# Nanobody replacements against a Paracoccaceae fasciclin domain-containing protein

The target was a fasciclin domain-containing protein from Paracoccaceae.

Target sequence: MNRRTFARLAVLAAAAATVAACAREPEQQSISDVITSNASFGTLATALQRADLIGTLDGDGSYTVFAPRNSAFAALPDGVLDNLLLPENRPALAAVLGAHVVRGEIFAAELVNQTTEITTLDGTSFTVDGFDGVKITGAAGGAVTVVQPDVMARNGVIHVIDGILLP

Starting nanobody, numbered sequentially along the chain: EVQLVESGGGQVETGGSLRLSCQASGSTFSTYSMAWFRQRPGKEREFVATINPGGDSTTYGSSVKGRFTISRDNAKSTVYLQMNSLKPEDTAVYYCYASSTTNVSWGQGTQVTVSS

Predicted complex (target, then binder):
């Protein structure tokens, strides 16, 4: 082995390492990016767009979002979702969506094996019961279950829920 | 339920590297989201990194992004934290964390000390 052969191998290794280092800093998804890019949240994404709240969840704050999956919306009584999506009901839609957002990052570890009171952005308070999975109680329509906790985003955490938090 | 044991902590100089491992035992490791948290002296426990069950989605705390890499090997029931370009501010107890639809588990923690 000579210096020329060794130098070529060293250059190739350095170039590969440089490319790998650049690729290690991809843009992390915001809460709004996670919601808008996942088909399981298609209805929630539409609702956020109609209420003009996508930018809020793309911002610099730290948030916890209890995100209903599509089946949670499908379980609403007939006409409720369609009525909320009417342009004249945009303030009511924003209030309902704000009931799903809490300031700060709340991980599932902070909720399990205890009862926690949460106040949402719209001022609604509800109880999180962590003694058999994580359930949100006090919402109209009954208890709501977290079905996938701790989905992390760059500006907070998403907990996927199986119902709608109606104030 | 899953039990978590961290290893790989120790003392290293500023600018150095360390790799933490977290061995899981018990049921169905592949269904858990895995994460690393740390508690610096006199501070609250803070988020470091997370990886989804499939291993294809990761998120990092802003203070470690670009320096730390989380990975997992579902065949070995192990999650890793590769820590590069270490700073004195990275001195902490590092905790492994597992989260599923019904369970949360913490490891016992491993000490990392970064000297000047």
């Amino acid at each position: 082995m000579n210096r020329r052969t060794f130098a070529r191998l060293a250059v190739l290794a350095a170039a590969a390492a440089t490319v790998a280092a650049c690729a290690r800093e991809p843009e992390q998804q915001s809460i709004s990016d996670v919601i808008t890019s996942n088909a399981s949240f298609g209805t929630l994404a539409t609702a956020l767009q109609r209420a003009d709240l996508i930018g809020t969840l793309d911002g610099d704050g730290s948030y916890t979002v209890f995100a209903p999956r599509n089946s949670a919306f499908a379980a609403l009584p007939d006409g409720v979702l369609d009525n909320l999506l009417l342009p004249e009901n945009r303030p009511a839609l924003a209030a309902v969506l704000g009931a799903h957002v809490v300031r700060g990052e709340i991980f599932a570890a902070e909720l399990v094996n205890q009862t926690t009171e949460i106040t949402t952005l719209d001022g609604t308070s509800f109880t999180v019961d962590g003694f058999d999975g994580v359930k949100i109680t006090g919402a109209a329509g009954g208890a709501v279950t977290v079905v996938q906790p701790d989905v992390m985003a760059r500006n907070g955490v998403i907990h996927v829920i199986d119902g709608i938090l109606l104030p | 339920e899953v039990q978590l044991v961290e290893s790989g902590g120790g003392q290293v100089e500023t600018g150095g590297s360390l790799r933490l491992s977290c061995q899981a035992s018990g049921s169905t490791f592949s269904t858990y989201s895995m994460a690393w948290f740390r508690q610096r002296p006199g501070k609250e426990r803070e988020f470091v990194a997370t990886i989804n069950p499939g291993g294809d989605s990761t998120t990092y705390g802003s203070s470690v992004k670009g320096r730390f890499t989380i990975s997992r090997d579902n065949a070995k029931s192990t999650v890793y934290l590769q820590m590069n370009s270490l700073k004195p501010e990275d001195t902490a107890v590092y905790y492994c964390y597992a989260s599923s639809t019904t369970n949360v588990s913490w490891g016992q923690g491993t000490q990392v000390t970064v000297s000047s």

All structures and binding outcomes described here were computed predictions rather than measurements.

## Tyr97→Gln

The first mutant carried Tyr97→Gln in the binder's CDR3, and its predicted affinity was lowered relative to the starting design. Neither sequence could be placed reliably on the target, so no contacts were available to explain the difference. Glutamine can still form hydrogen bonds but lacks tyrosine's broad aromatic surface. The starting design remained the template, the best design so far and the basis for the next mutant.

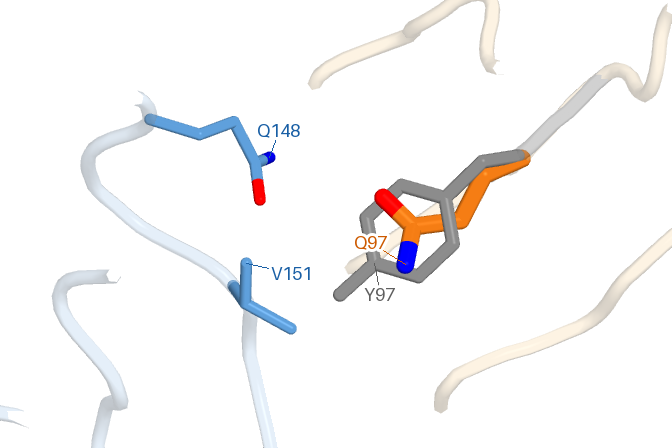
Tyr97→Gln in superposed models near target Gln148 and Val151, with the old side chain gray, the new one orange and target residues blue. Throughout, dashed lines are the polar contacts of just the one model drawn; some don't hold up in repeat predictions, and the text doesn't count them.

## Thr59→Val and Thr101→His

The mutant with Thr59→Val in CDR2 and Thr101→His in CDR3, set against the template, was a stronger predicted binder. Where the template had no dependable placement, this mutant settled with Val59 against target Met152 and His101 against target Val147, both in loops or short strands of the same stretch of sequence.

Valine is close to threonine in shape but has a methyl in place of the hydroxyl, which plausibly suited the nonpolar methionine. This comparison could not divide the credit between the replacements, and both entered the template.

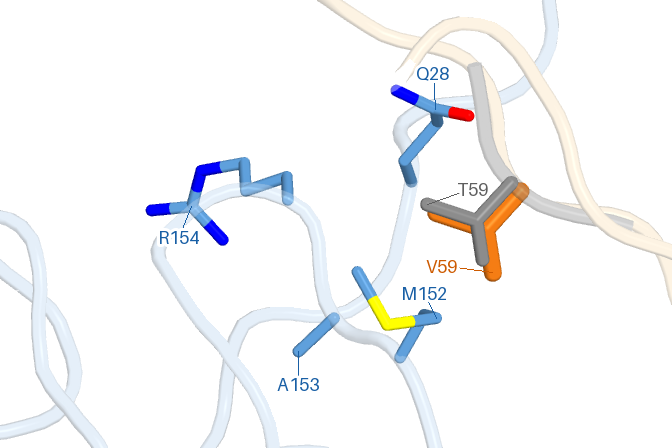
Thr59→Val with target Gln28, Met152, Ala153 and Arg154.

## Val104→Ser

Due to Val104→Ser in CDR3, the modelled interaction was severely undermined. In the template, Val104 lay against target Ala108 and Ala109, both helical, and the nearby Val112. With serine, the binder no longer had a well-defined position. A small polar side chain was probably a poor cover for this hydrophobic patch, and valine was kept.

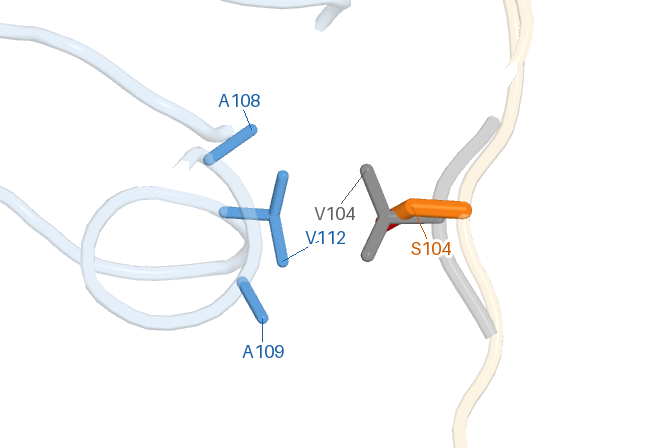
Val104→Ser in superposed models beside target Ala108, Ala109 and Val112.

## Val104→Tyr

In silico, Val104→Tyr was expected to lower affinity sharply. The valine's contacts with target Ala108, Ala109 and Val112 again gave way to an uncertain placement. Tyrosine offered ample nonpolar surface, but its long, flat side chain may not have fitted. Together with the serine result, this suggested a need for a side chain both compact and hydrophobic. The template was unchanged.

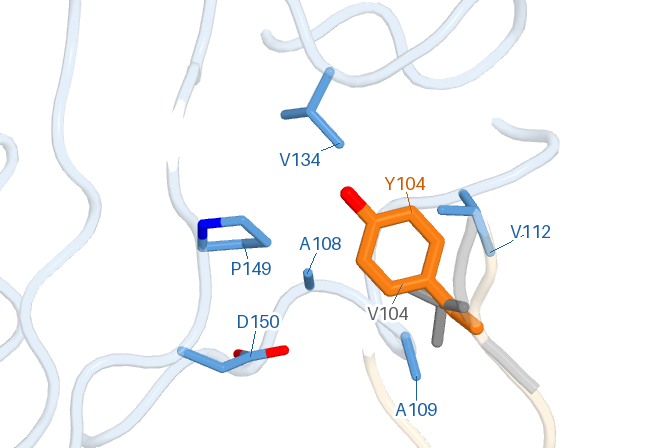
Val104→Tyr with target Ala108, Ala109, Val112 and neighboring residues.

## Thr58→Leu and Val59→Ile

The next mutant combined Thr58→Leu and Val59→Ile in CDR2, and its computed affinity fell below the template's. Binder residue 58 only grazed target Gln28, whether threonine or leucine. Ile59 kept valine's contact with target Met152 and also reached Gln28 and Ala153.

The wider contact therefore brought no net benefit. Isoleucine may have crowded the site, or leucine may have been left exposed, but the pair could not be separated. Neither was retained.

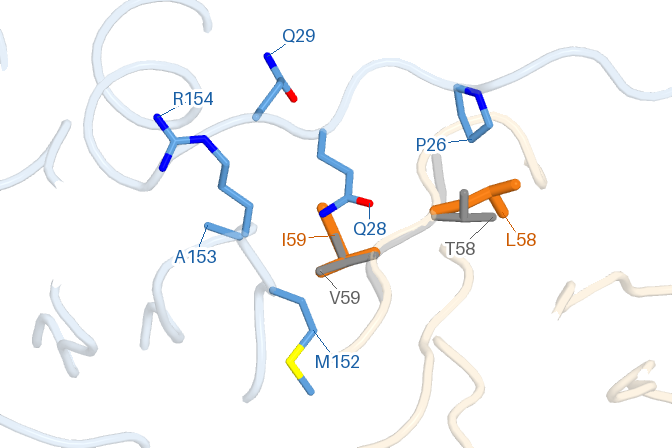
Thr58→Leu and Val59→Ile in superposed models near target Gln28, Met152 and Ala153.

## Ala35→Leu

The Ala35→Leu mutant, altered in CDR1, was predicted to be a stronger binder than the template. Alanine had made no consistent contact with the target, whereas the longer leucine just reached target Met152. It may have filled space beside the methionine or steadied the binder's own surface, since so light a touch hardly explained the gain alone. Leu35 was carried forward.

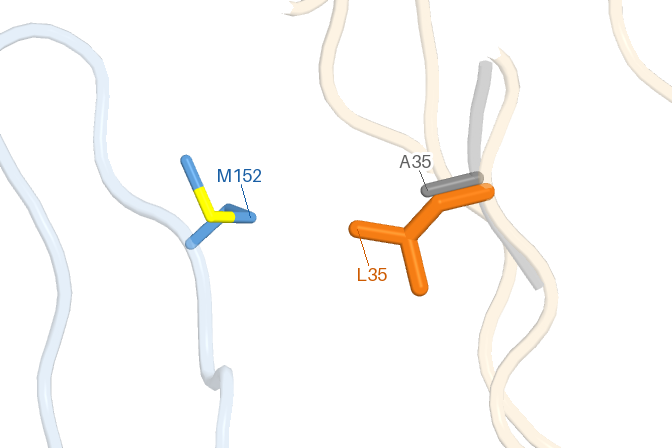
Ala35→Leu beside target Met152.

## Thr50→Asn

With Thr50→Asn in CDR2, the predicted interaction was reinforced. Threonine had rested against target Met152. Asparagine preserved that contact and added a hydrogen bond to the methionine's backbone, which its longer reach and amide group probably allowed.

The effect extended beyond this position: binder Leu35 now met target Phe107, and binder Tyr97 formed a hydrogen bond to the backbone of target Ala108. The whole binding face appeared to have seated more closely. This mutant became the template.

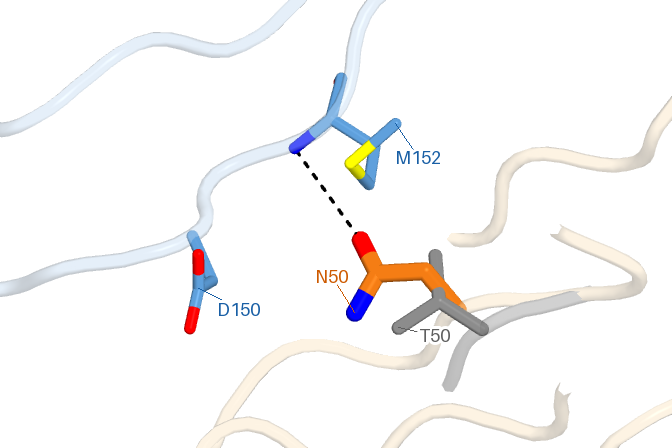
Thr50→Asn with target Asp150 and Met152.

## Ser33→Ala and Asn50→Thr

By computation, Ser33→Ala in CDR1 together with Asn50→Thr in CDR2 was expected to reduce affinity greatly. In the template, Ser33 and Asn50 had formed hydrogen bonds to the backbone of target Asp150 and Met152, respectively. The mutant had no trustworthy placement.

The previous template had docked with Thr50 and differed from this mutant only in having Ser33. That comparison pointed to the serine hydroxyl as important for positioning the binder, at least when Asn50 was absent. Both replacements were discarded.

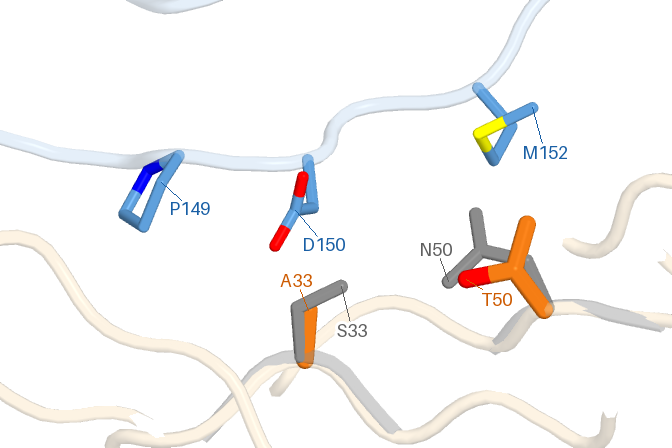
Ser33→Ala and Asn50→Thr in superposed models near target Pro149, Asp150 and Met152.

## Val59→Thr

Val59→Thr restored the original CDR2 residue, and predicted affinity dropped far below the template's. Threonine still lay against target Met152, and it even gained a hydrogen bond to that residue's backbone and a contact with Ala153. However, binder Tyr97 lost its bond to the backbone of target Ala108.

The new local bond may have drawn the binder into a less favorable seating. This single replacement isolated the value of Val59, which stayed, and showed that an added hydrogen bond need not improve a design.

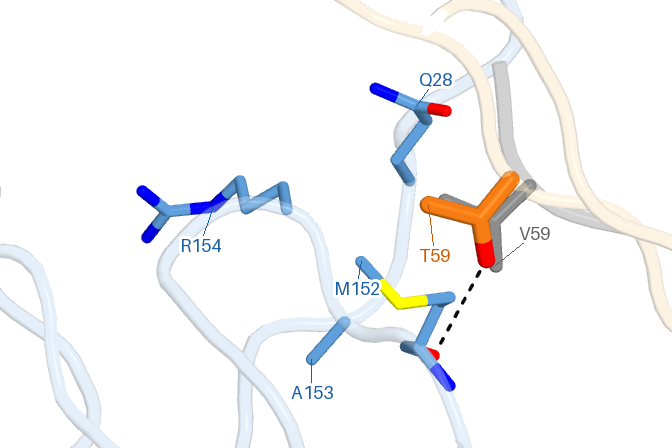
Val59→Thr with target Gln28, Met152, Ala153 and Arg154.

## Val59→Glu and Val104→Tyr

The mutant pairing Val59→Glu with Val104→Tyr was a much weaker predicted binder than the template. Val59 had touched target Met152, and Val104 had covered target Ala108, Ala109 and Val112. With both replaced, the binder's position became uncertain.

A charge beside methionine could have been costly, but Tyr104 alone had already disrupted an earlier template, so little could be concluded about glutamate. Both valines were kept.

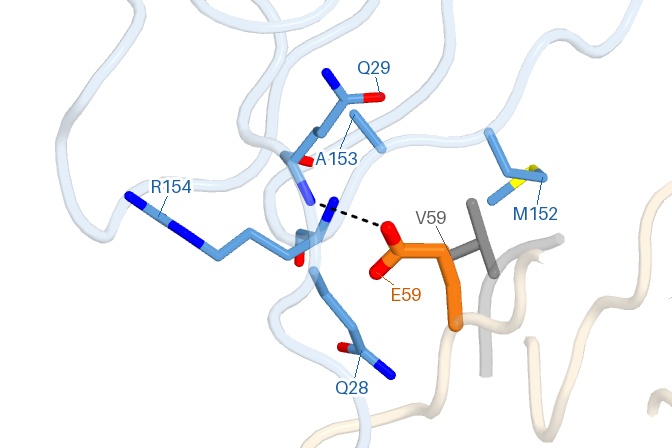
Val59→Glu with target Gln28, Met152, Arg154 and neighboring residues.

## Leu35→Lys

Due to Leu35→Lys in CDR1, the computed interaction was badly weakened. Leucine had contacted target Phe107 and Met152, whereas the lysine mutant could not be docked with confidence. Burying a charged amino group between these nonpolar side chains would probably have cost it its hydration with little in return. Leu35 remained.

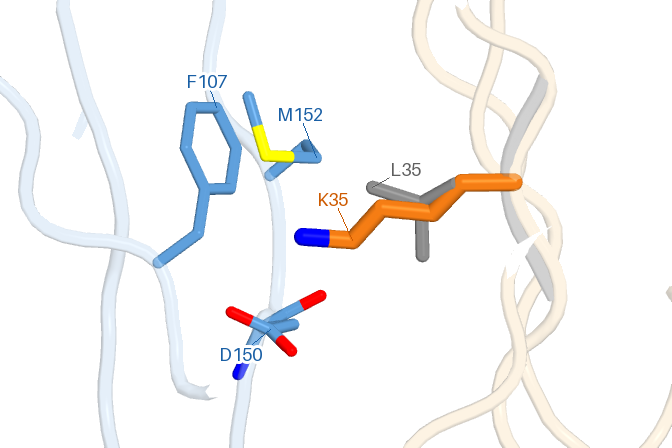
Leu35→Lys in superposed models near target Phe107, Asp150 and Met152.

## His101→Ser

In silico, His101→Ser in CDR3 was expected to raise affinity. Histidine and serine both lay against target Val147, so the contacts did not explain the gain. The imidazole ring was evidently dispensable, and a smaller side chain may have let the loop settle more easily. Ser101 joined the template.

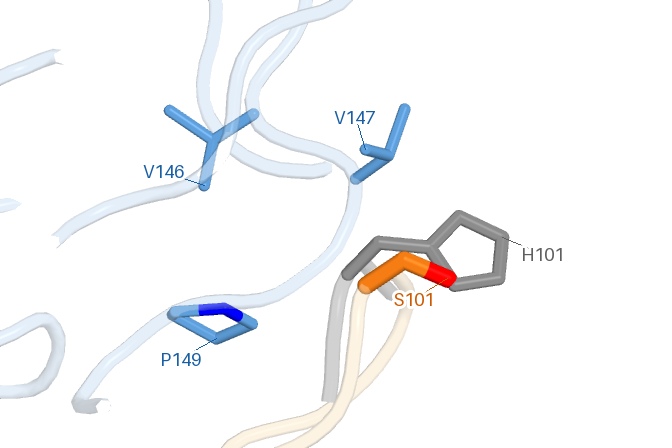
His101→Ser with target Val146, Val147 and Pro149.

## Asn50→Ile and Ser99→Glu

Another mutant combined Asn50→Ile in CDR2 with Ser99→Glu in CDR3, and its predicted affinity was far lower than the template's. Asn50 had contacted target Met152, though its backbone hydrogen bond was no longer evident in this template. Ser99 had sat against target Asp150 and formed a hydrogen bond to it. The mutant had no reliable binding orientation.

Glutamate would have brought a larger, negative side chain next to the aspartate, making repulsion a plausible cause. Isoleucine could also have fitted poorly, and neither was tested alone. Both were dropped.

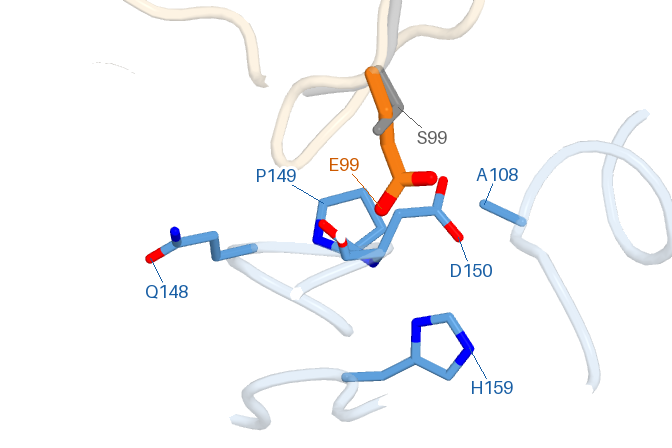
Ser99→Glu in superposed models near target Gln148, Pro149, Asp150 and His159.

## Val59→Ile and Ser100→Leu

Set against the template, the mutant with Val59→Ile in CDR2 and Ser100→Leu in CDR3 was a far weaker binder in the prediction. Ile59 again extended beyond target Met152 to Gln28 and Ala153, while Leu100, like serine, only brushed target Pro149. Elsewhere, binder Tyr97 lost its bond to the target's Ala108 backbone, and binder Ser101 lost contact with target Val147.

Added bulk at either position may have displaced CDR3. Both mutants containing Ile59 had fared worse, but each carried another replacement, so its role stayed unresolved. The template was retained.

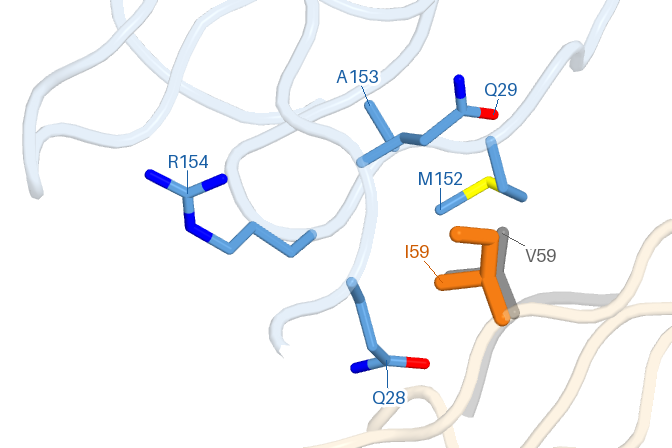
Val59→Ile with target Gln28, Met152, Ala153 and neighboring residues.

## Ser100→Gly

With Ser100→Gly in CDR3, the modelled interaction was undermined. The faint contact with target Pro149 persisted, but binder Tyr97 again lost its hydrogen bond to the backbone of target Ala108. Glycine may have made the loop too flexible. Serine seemed to matter more for the shape of CDR3 than for direct contact, and it was kept.

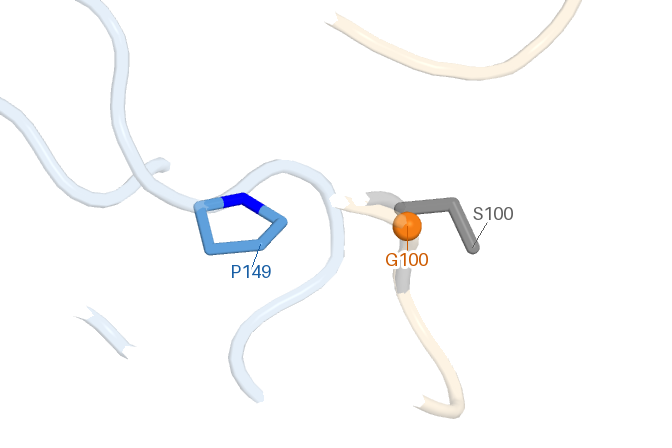
Ser100→Gly beside target Pro149.

## The final design and the target's preferences

The best design overall was the His101→Ser mutant, which differed from the start by Ala35→Leu, Thr50→Asn, Thr59→Val and Thr101→Ser. It had a confidently modelled interface and was predicted to bind far better than the starting nanobody.

Final sequence: EVQLVESGGGQVETGGSLRLSCQASGSTFSTYSMLWFRQRPGKEREFVANINPGGDSTVYGSSVKGRFTISRDNAKSTVYLQMNSLKPEDTAVYYCYASSSTNVSWGQGTQVTVSS

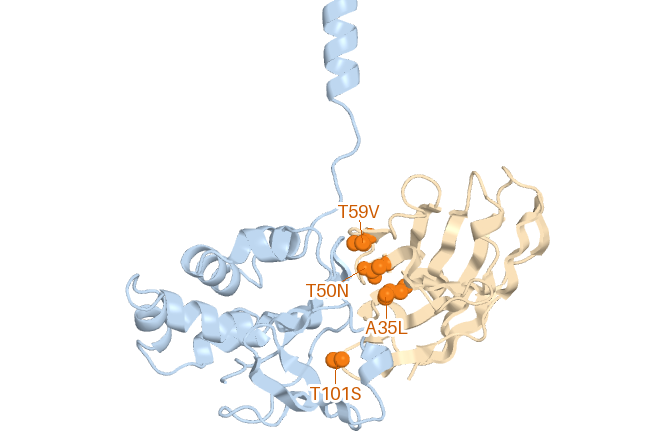
The whole final complex, with the target pale blue, the binder pale orange and the side chains that differ from the start as orange spheres.

The predictions favored largely nonpolar cover for two target patches. Target Met152 was surrounded by binder Leu35, Phe47, Asn50 and Val59, with asparagine the polar exception, preferred over threonine. In the other patch, binder Leu35 and Phe37 met target Phe107, Val104 covered Ala108, Ala109 and Val112, and Trp106 lay against Ala109. At the edge, binder Lys65 and the backbone of Tyr60 engaged target Gln28. The framework residues among these were never varied.

The favored polar anchors were neutral hydroxyl groups. Binder Tyr97 and Ser99 formed hydrogen bonds to target Asp150, and Tyr97 also bonded to the backbone of Ala108 and Ala109. Its Ala108 bond was lost in several mutants with weaker predicted binding. Serine was also preferred at binder positions 100 and 101, and probably at 33, although Ser33 was not among the final contacts.

Above all, the predictions favored leucine at binder position 35 and compact valines at 59 and 104. They argued against lysine at 35, threonine at 59, glutamine at 97, glycine at 100, and serine or tyrosine at 104. Less certainly, because these came only in pairs, they also discouraged extra bulk at 58, 59 or 100 and an acidic side chain facing target Asp150.